Mutating a helical minibinder against a fatty-acid binding protein

The binder covers a methionine-rich patch made of a short helix, the loops at either end of it, and a separate loop nearby. The patch is largely hydrophobic, with lysines along its edge. It belongs to a cytosolic fatty-acid binding protein domain-containing protein from the crustacean group Eucarida, and the sequence used may be a single domain.

Target sequence: MRPIAIVSPSSSDASLLPGCSYPSTKMAKIAGTFNMTSSEGFDDFMKEIGVGMMMRKLGSTSKPEVTFAQKGDEWTMKTSTAMKTTEIKFMLGQEFDESTVDGRECKTTFTMEGDNLVQLQKSKGKEVKYTRSFSDTEMTMVCESNGVKCSRVYKRA

Starting binder, 74 residues: SQEESEVKFLKALVDKAKGLPNEAIKEILKFLFSLIAEVKDDPGSKKLFKLFKKLVKRLKKLLKKRKKEEKKNQ

Predicted structure:
């Protein structure tokens, strides 16, 4: 007498291409170029994370352009102002060393939390979190550290 | 120090202004005016205040010179 085999349908096709992640439909909205249109609470947020006075004023008077581009599993985030261009590269879920414009040396991860791209920066005794949400027309970045929040809105170019 | 590093950055930014378009120079001026506003009521920042005003004067002079050159070439 043979036992009845219990077959659970399970399908995992992740092994077709090594190193590939499975983007959600909302991840397709991350790629693109975004130009800042509004900023609220940014000076107080920068004070909270220890940004010096001159860099705070640079941040407050700048209207950055942010470009996200993907090549395989590697993302590039390019931030451009009239005064400075920076670029970081990342893979989702993989920690890397980030030297910030304001001089912090951070262990940084980018992850997806729901449909949002979350950047978590860890330095000595501090955590800084940037939560970016995306639509067909906008990117909204919420900056948070130690209960201090700001919101910066960008229009998709 | 953080202040010394930021002053060095600021001086370098203004030194590079000769190679920037007018719109970028105007954004640097907006930034410098915000620095002036921040420090003008702080007696401990008198040296910074003077530096910022000097840098503003340099950039305004650069824009004025460019405007004259544009008129001559019309």
């Amino acid at each position: 007498m043979r036992p009845i085999a219990i077959v659970s349908p399970s399908s995992s096709d992740a092994s077709l291409l090594p190193g590939c992640s499975y983007p959600s439909t909302k991840m397709a909205k991350i790629a693109g170029t975004f130009n800042m249109t509004s900023s609220e609470g940014f000076d107080d947020f920068m004070k909270e994370i220890g940004v010096g006075m001159m860099m705070r004023k640079l941040g407050s008077t700048s209207k950055p352009e942010v470009t996200f581009a993907q090549k395989g599993d590697e993302w590039t985030m390019k931030t451009s102002t009239a005064m400075k261009t920076t670029e970081i590269k990342f893979m989702l879920g993989q920690e890397f060393d980030e030297s910030t414009v304001d001089g912090r040396e951070c262990k940084t991860t980018f992850t997806m939390e729901g449909d949002n791209l979350v950047q978590l920066q860890k330095s000595k005794g501090k955590e800084v979190k940037y939560t970016r949400s995306f639509s067909d027309t906008e990117m909204t970045m919420v900056c948070e550290s130690n209960g201090v929040k700001c919101s910066r809105v960008y229009k998709r170019a | 120090s953080q202040e010394e590093s930021e002053v060095k950055f600021l001086k370098a930014l203004v030194d590079k202004a000769k190679g920037l378009p007018n719109e970028a120079i105007k954004e640097i001026l907006k930034f410098l005016f915000s620095l002036i506003a921040e420090v003008k009521d702080d007696p401990g920042s008198k040296k910074l205040f003077k530096l910022f005003k000097k840098l503003v004067k340099r950039l305004k002079k650069l824009l004025k010179k460019r405007k004259k050159e544009e008129k001559k070439n019309q």

All structures and changes in binding here come from computation, not measurement. At the start, the binder's helix 1 lies along the target's Gly50 to Leu58 and reaches Met83. Helix 2 runs from the target's Ala82 and Met83 past Thr61 and Lys57 to Met53, and helix 3 meets Met53 and Met54. Each step mutates the working design, the best so far, and is compared with it.

Step 1. The mutations are L35Q and E38Q in helix 2, and predicted binding worsens sharply. In the working design, the binder's Leu35 rests against the target's Met53, Met54 and Lys57, while Glu38 touches Met53 and forms a salt bridge with Lys57. The variant has no reliable placement on the target. An amide among methionines and the loss of a charge pair are both plausible causes, which this step cannot separate.

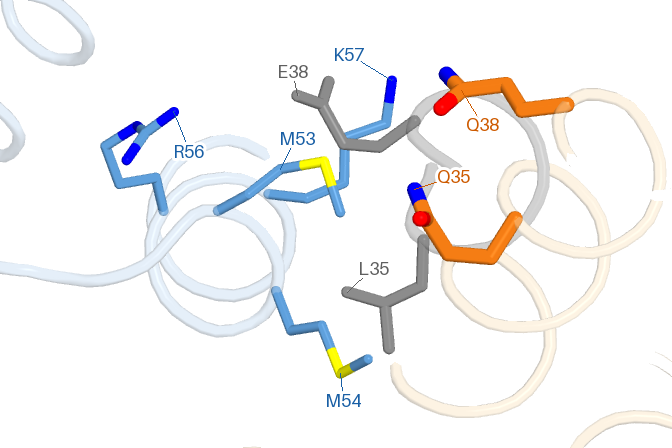
L35Q and E38Q beside the target's Met53, Met54, Arg56 and Lys57, with old side chains gray, new ones orange and target residues blue. In every panel, a dashed line is a polar contact in that particular model; the text follows the consensus of the predictions, so the two can differ.

Step 2. In the E38R, L48I variant, the modelled association is far weaker than in the working design. No dependable complex emerges. Arginine puts a positive charge where the binder's Glu38 pairs with the target's Lys57, which could repel it. However, the binder's Leu48, in helix 3 against the target's Met54, changes too, so charge alone cannot be blamed.

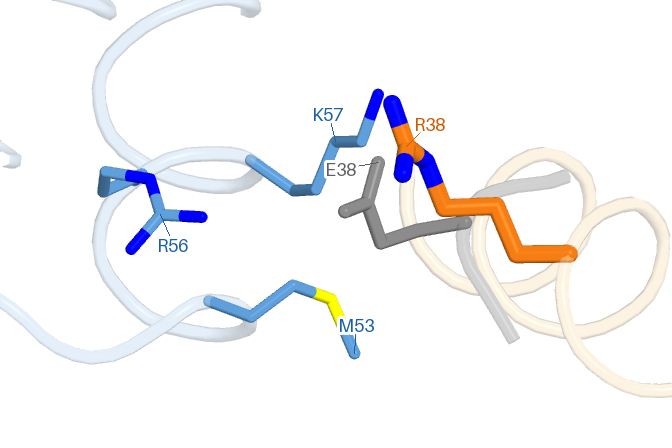
E38R with the target's Met53, Arg56 and Lys57.

Step 3. If F52Y is applied, predicted binding goes down. The binder's Phe52, in helix 3, lies against the target's Met53 and Met54, whereas tyrosine only grazes Met53. The binder's Phe9, Leu10 and Phe31 pick up Met54, but Gln2 and Glu6 lose their hydrogen bonds to the target backbone. The added hydroxyl probably suits this greasy spot poorly and shifts the binder.

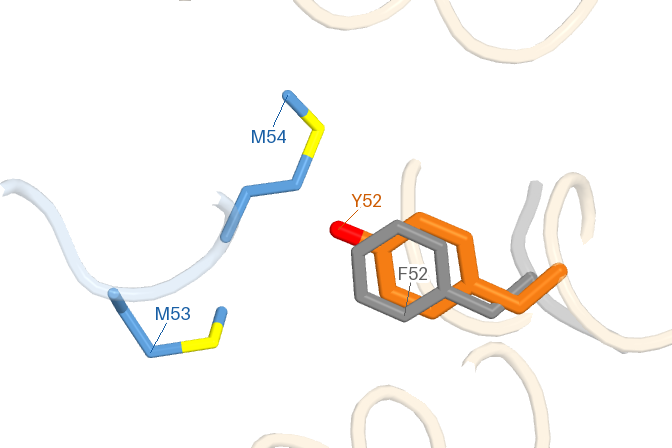
F52Y with the target's Met53 and Met54.

Step 4. Next come Q2N and S34R, and computed binding worsens. The binder's Gln2, at the start of helix 1, hydrogen-bonds to the backbone of the target's Gly50, and the shorter asparagine hardly reaches that residue. In helix 2, Ser34 touches the target's Lys57, while arginine merely brushes Thr61. The binder's Glu6 gains a hydrogen bond to the Met55 backbone, but lost reach or a positive charge near Lys57 may outweigh it.

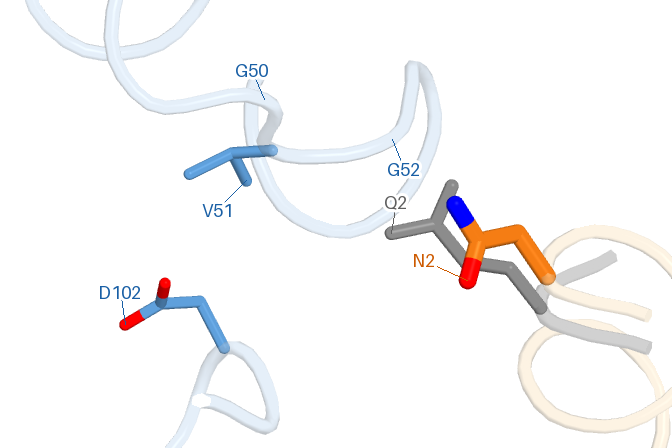
Q2N with the target's Gly50, Val51, Gly52 and Asp102.

Step 5. With E6L and K30E, the predicted hold on the target is weaker than the working design's. Leucine at binder position 6 keeps the target's Met54 and Met55 but cannot hydrogen-bond to the Met54 backbone as glutamate does. The binder's Gln2 also lets go of Gly50, and Phe9 moves from Met55 and Leu58 to Met83. Glu30 keeps the old lysine's contact with the target's Thr61 and adds a salt bridge to Lys63, which apparently does not offset the changes along helix 1.

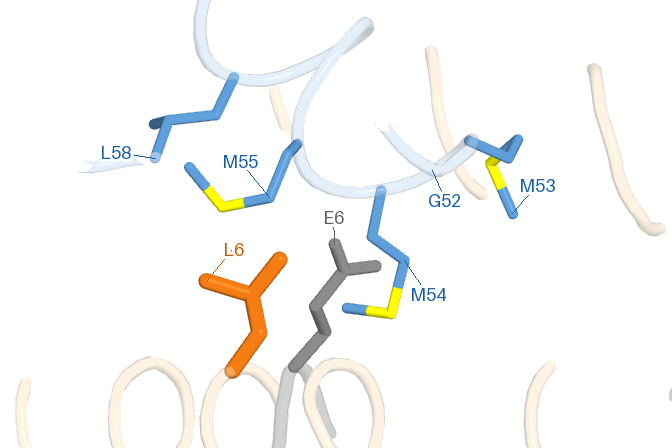
E6L with the target's Gly52 through Met55 and Leu58.

Step 6. Applying E6L with L13I sends expected binding steeply down. The binder's position on the target becomes uncertain. Besides removing the hydrogen bond from Glu6, this variant changes Leu13, the helix 1 residue against the target's Met83. Isoleucine branches close to the backbone and may fit this helix less well, though it is not tested alone.

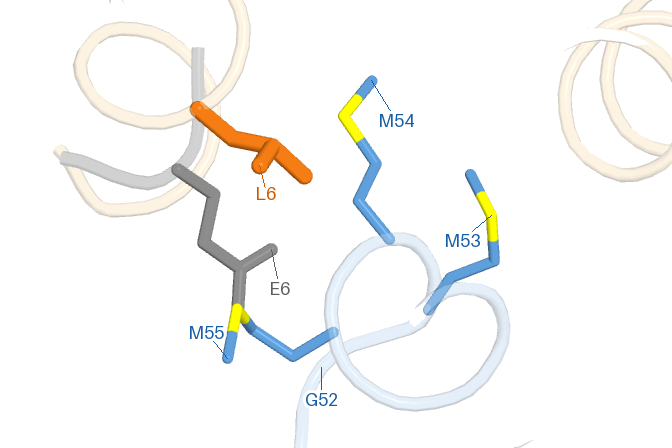
E6L with the target's Gly52, Met53, Met54 and Met55.

Step 7. The mutation is I28F, in helix 2, and predicted binding worsens. Both isoleucine and phenylalanine touch the target's Met83, but with the ring present the binder's Leu13 no longer does. The larger side chain may crowd out its neighbour. A new hydrogen bond from the binder's Glu6 to the target's Gly52 backbone does not make up the difference.

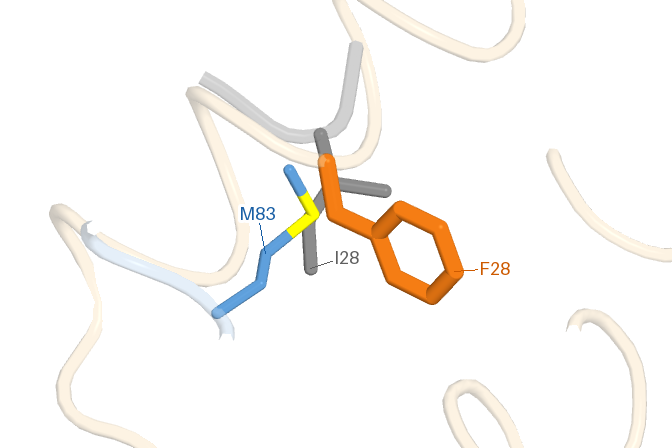
I28F with the target's Met83.

Step 8. In the V7M variant, modelled binding is much weaker than in the working design. The binder's Val7, in helix 1, sits against the target's Met54, and methionine makes only glancing contact there. The binder's Phe31 gains Met54, but Leu48 loses it and Glu6 loses its hydrogen bond to that residue's backbone. A flexible, unbranched chain may seat Met54 poorly despite being hydrophobic.

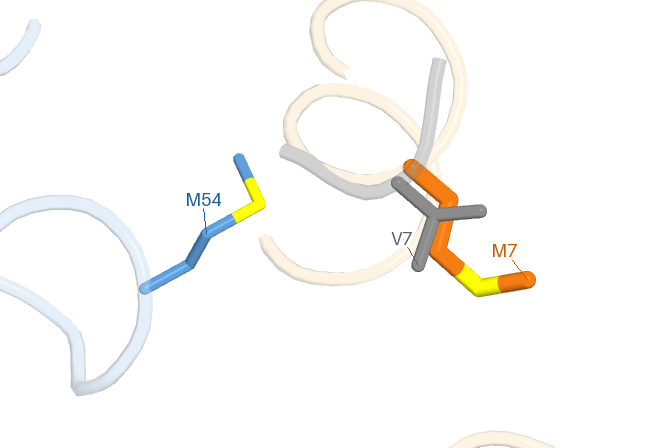
V7M with the target's Met54.

Step 9. If L48I is applied alone, predicted binding drops steeply. The binder's Leu48 touches the target's Met54, and the isoleucine variant yields no trustworthy complex. Moving a branch may disturb how helix 3 fits against the rest of the binder, though the contacts cannot show this. This mutation could by itself account for step 2, leaving the effect of E38R unknown.

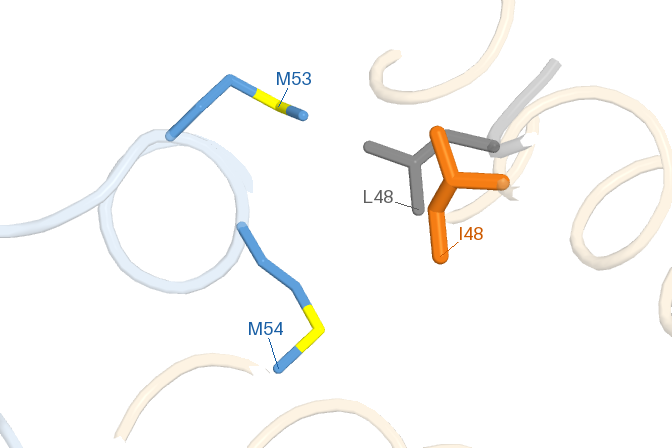
L48I with the target's Met53 and Met54.

Step 10. Here the mutations are E6L and L35F, and computed binding holds about level. The binder's Leu6 touches the target's Met54 and Leu58, while Phe35 keeps Met53 and Met54 but leaves Lys57. As in step 5, the binder's Gln2 and Phe9 lose their original partners. In exchange, Glu3 and Phe31 reach Met54, and Glu27 hydrogen-bonds to the backbone of the target's Ala82. Gains and losses seem to cancel, and the working design stays.

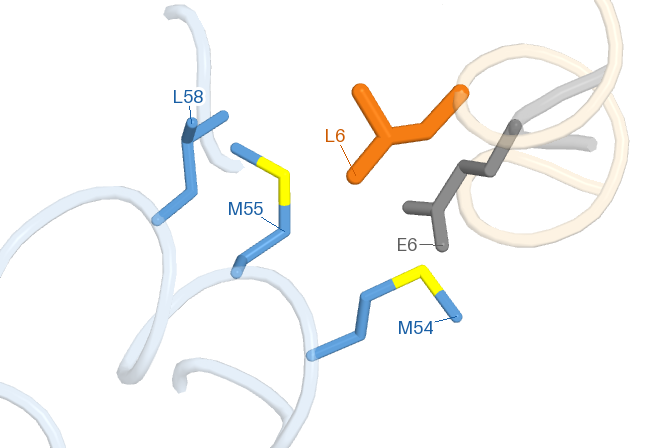
E6L with the target's Met54, Met55 and Leu58, the old binder overlaid on the new pose.

Step 11. In the V7L, L20K variant, the predicted association is stronger than in the working design. The binder's Leu7 keeps valine's contact with the target's Met54. Lys20 just reaches the target's Ala82 from a loop where leucine has no steady partner. The binder's Glu6 adds a hydrogen bond to the Gly52 backbone, while Leu48 leaves Met54. A branched side chain with more reach at position 7 may help, as may a polar one in the loop, but neither is isolated. Both are carried forward.

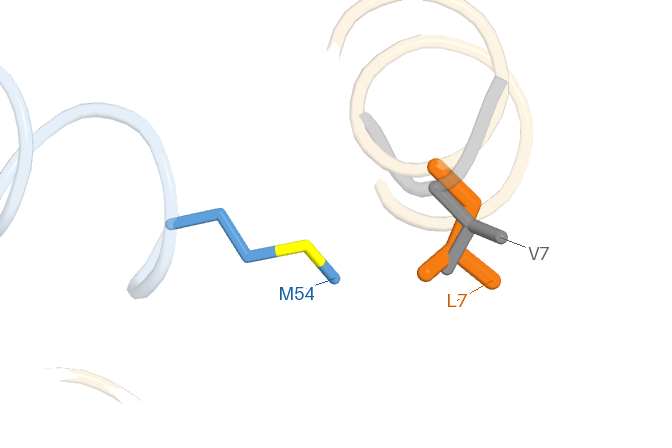
V7L with the target's Met54.

Step 12. With E6Q and L13E applied, expected binding goes down. The binder's Gln6 stays against the target's Met54 and Met55 but lacks glutamate's hydrogen bonds to the Gly52 and Met54 backbone. Glu13 still touches the target's Met83, now setting a charge against a nonpolar side chain. The binder's Gln2 loses Gly50, and Phe9 trades Met55 and Leu58 for Met83. Although Lys20 gains a hydrogen bond to Ala82 and Glu27 reaches Ser62, the start of helix 1 appears less well anchored.

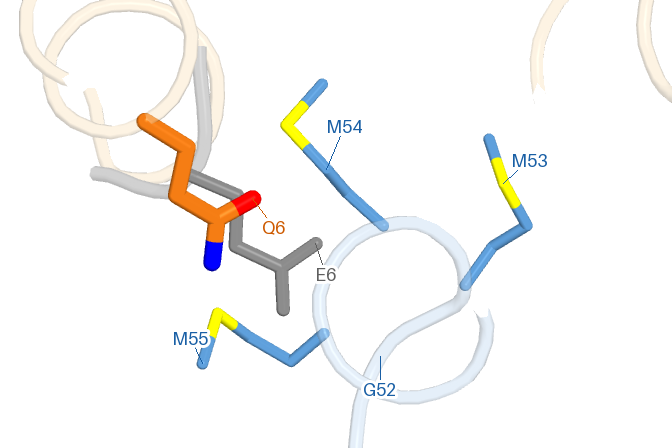
E6Q with the target's Gly52, Met53, Met54 and Met55.

Step 13. The mutations are E6L and L35W, and predicted binding worsens greatly. No convincing arrangement with the target is found. Since E6L is tolerated alongside phenylalanine in step 10, tryptophan may be too bulky for the space by the target's Met53 and Met54. The comparison is imperfect, because the working design has changed since then.

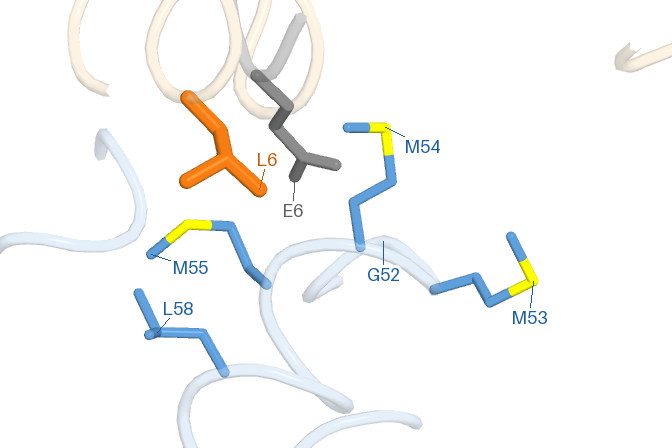
E6L with the target's Gly52 through Met55 and Leu58.

Step 14. In the A24V, E38I variant, computed binding is weaker than in the working design. Valine at position 24 in helix 2, like alanine, only skims the target's Ala82. The binder's Ile38 still touches the target's Met53 and Lys57 but cannot form the salt bridge, and Leu35 loses Met53. With little changing at position 24, the missing charge pair is the likelier cause.

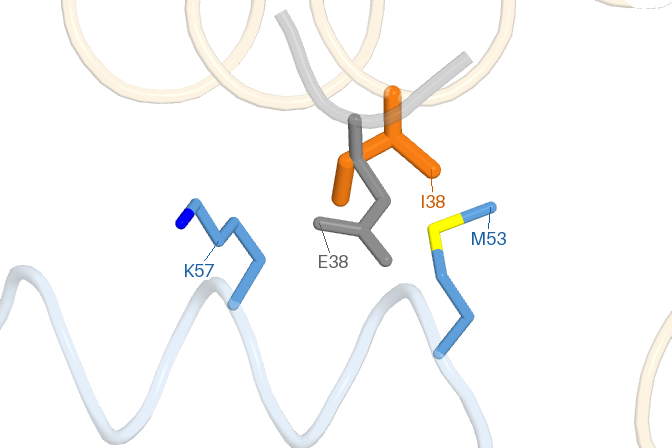
E38I with the target's Met53 and Lys57.

Step 15. If A24D is applied, predicted binding goes up. Aspartate makes firm contact with the target's Ala82, which alanine scarcely reaches, and the binder's Lys20 gains a hydrogen bond to the Ala82 backbone. An acidic residue near the start of a helix often stabilizes it, and this one may also help position the lysine. The mutation joins the working design.

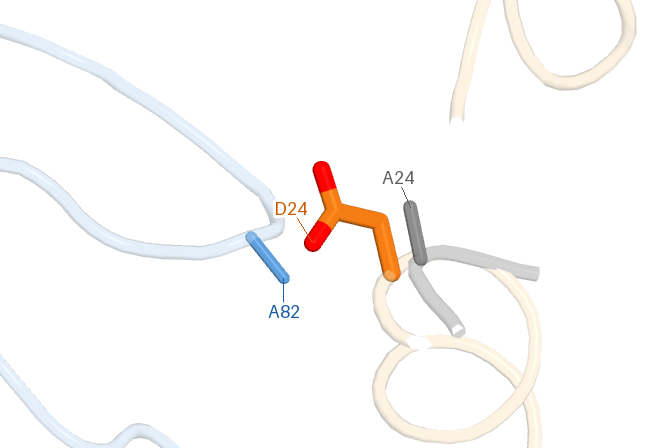
A24D with the target's Ala82.

Step 16. Now the mutations are F31A and S34D, both in helix 2, and modelled binding improves. The binder's Phe31 touches the target's Lys57, Leu58 and Met83, whereas alanine touches Leu58 and Thr61. Its Phe9 now reaches Met83, Leu10 reaches Met54, and Glu6 adds a hydrogen bond to the Met55 backbone. Removing the ring may let helix 1 settle closer. Asp34, like serine by this stage, only brushes Lys57 and Thr61, though its charge could complement the lysine. Credit cannot be divided, and both mutations are kept.

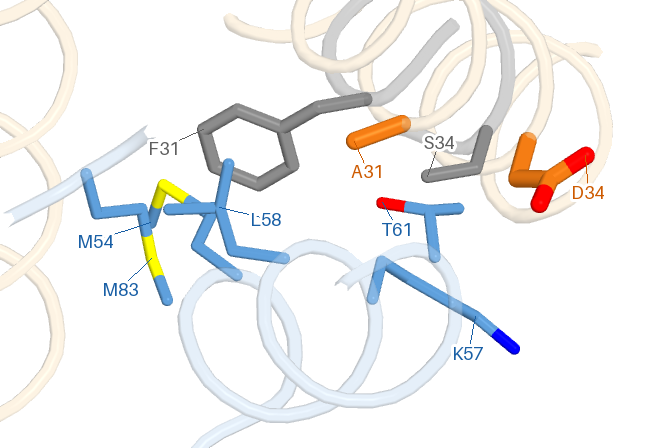
F31A and S34D with the target's Met54, Lys57, Leu58, Thr61 and Met83.

Step 17. In the L7Y, K30E variant, predicted binding is about as strong as in the working design. The binder's Tyr7 keeps the target's Met54 and Glu30 keeps Thr61, this time without a salt bridge to Lys63. The binder's Glu27 loses Thr61 and Ser62 at no evident net cost. Both positions seem to have some latitude, and the working design is unchanged.

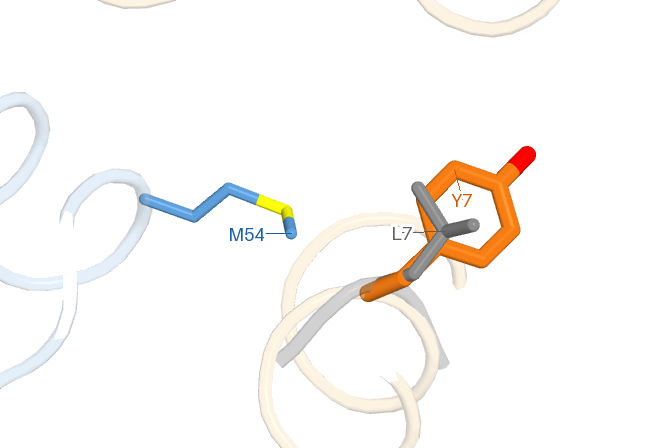
L7Y with the target's Met54.

Step 18. Applying E27K and V39I sends expected binding far down. The variant cannot be placed with confidence, and it is set aside. In the working design, the binder's Glu27 lies against the target's Thr61, Ser62 and Ala82, and Val39, further along helix 2, touches Met53. Lysine may be repelled by the target's nearby Lys63, or isoleucine may crowd Met53.

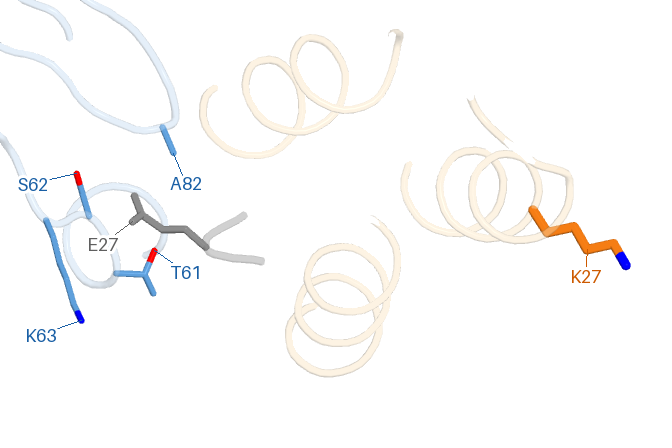
E27K with the target's Thr61, Ser62, Lys63 and Ala82, the variant overlaid on the earlier design's pose.

The best design overall comes from step 16 and carries V7L, L20K, A24D, F31A and S34D. Its predicted binding is far better than the starting binder's, and its interface is modelled with confidence.

Final sequence: SQEESELKFLKALVDKAKGKPNEDIKEILKALFDLIAEVKDDPGSKKLFKLFKKLVKRLKKLLKKRKKEEKKNQ

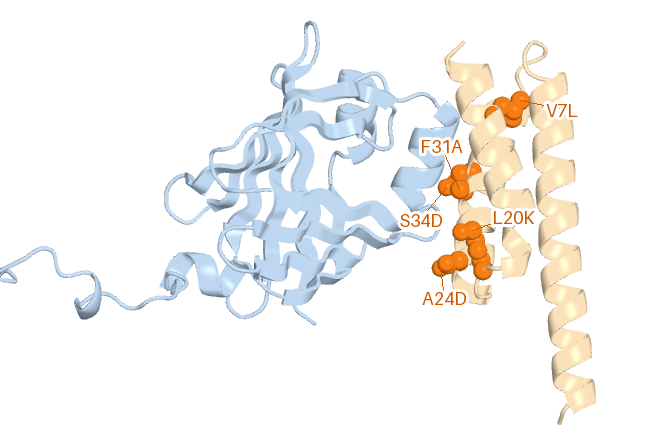
The final complex, with the target pale blue, the binder pale orange and side chains that differ from the start as orange spheres.

Against this target, the predictions favor a closely fitted hydrophobic centre with polar anchors around it. The target's Met53, Met54, Met55, Leu58 and Met83 are covered by the binder's Leu7, Phe9, Leu10, Leu13, Leu35, Val39 and Phe52. Shape matters as well as greasiness: leucine is preferred at position 48, isoleucine at 28 and phenylalanine at 52. Small Ala31, tested only with Asp34, suits the space by the target's Leu58 and Thr61.

Around that centre, the predictions favor the binder's Gln2 and Glu6 hydrogen-bonding to the target backbone between Gly50 and Met55, Glu38 pairing with Lys57, and Lys20 and Asp24 meeting Ala82. They argue against methionine at position 7, isoleucine at 48, phenylalanine at 28 and tyrosine at 52. On the weaker evidence of paired mutations, they also discourage removing the acid at position 6, 27 or 38, replacing Leu13, and putting glutamine or tryptophan at position 35.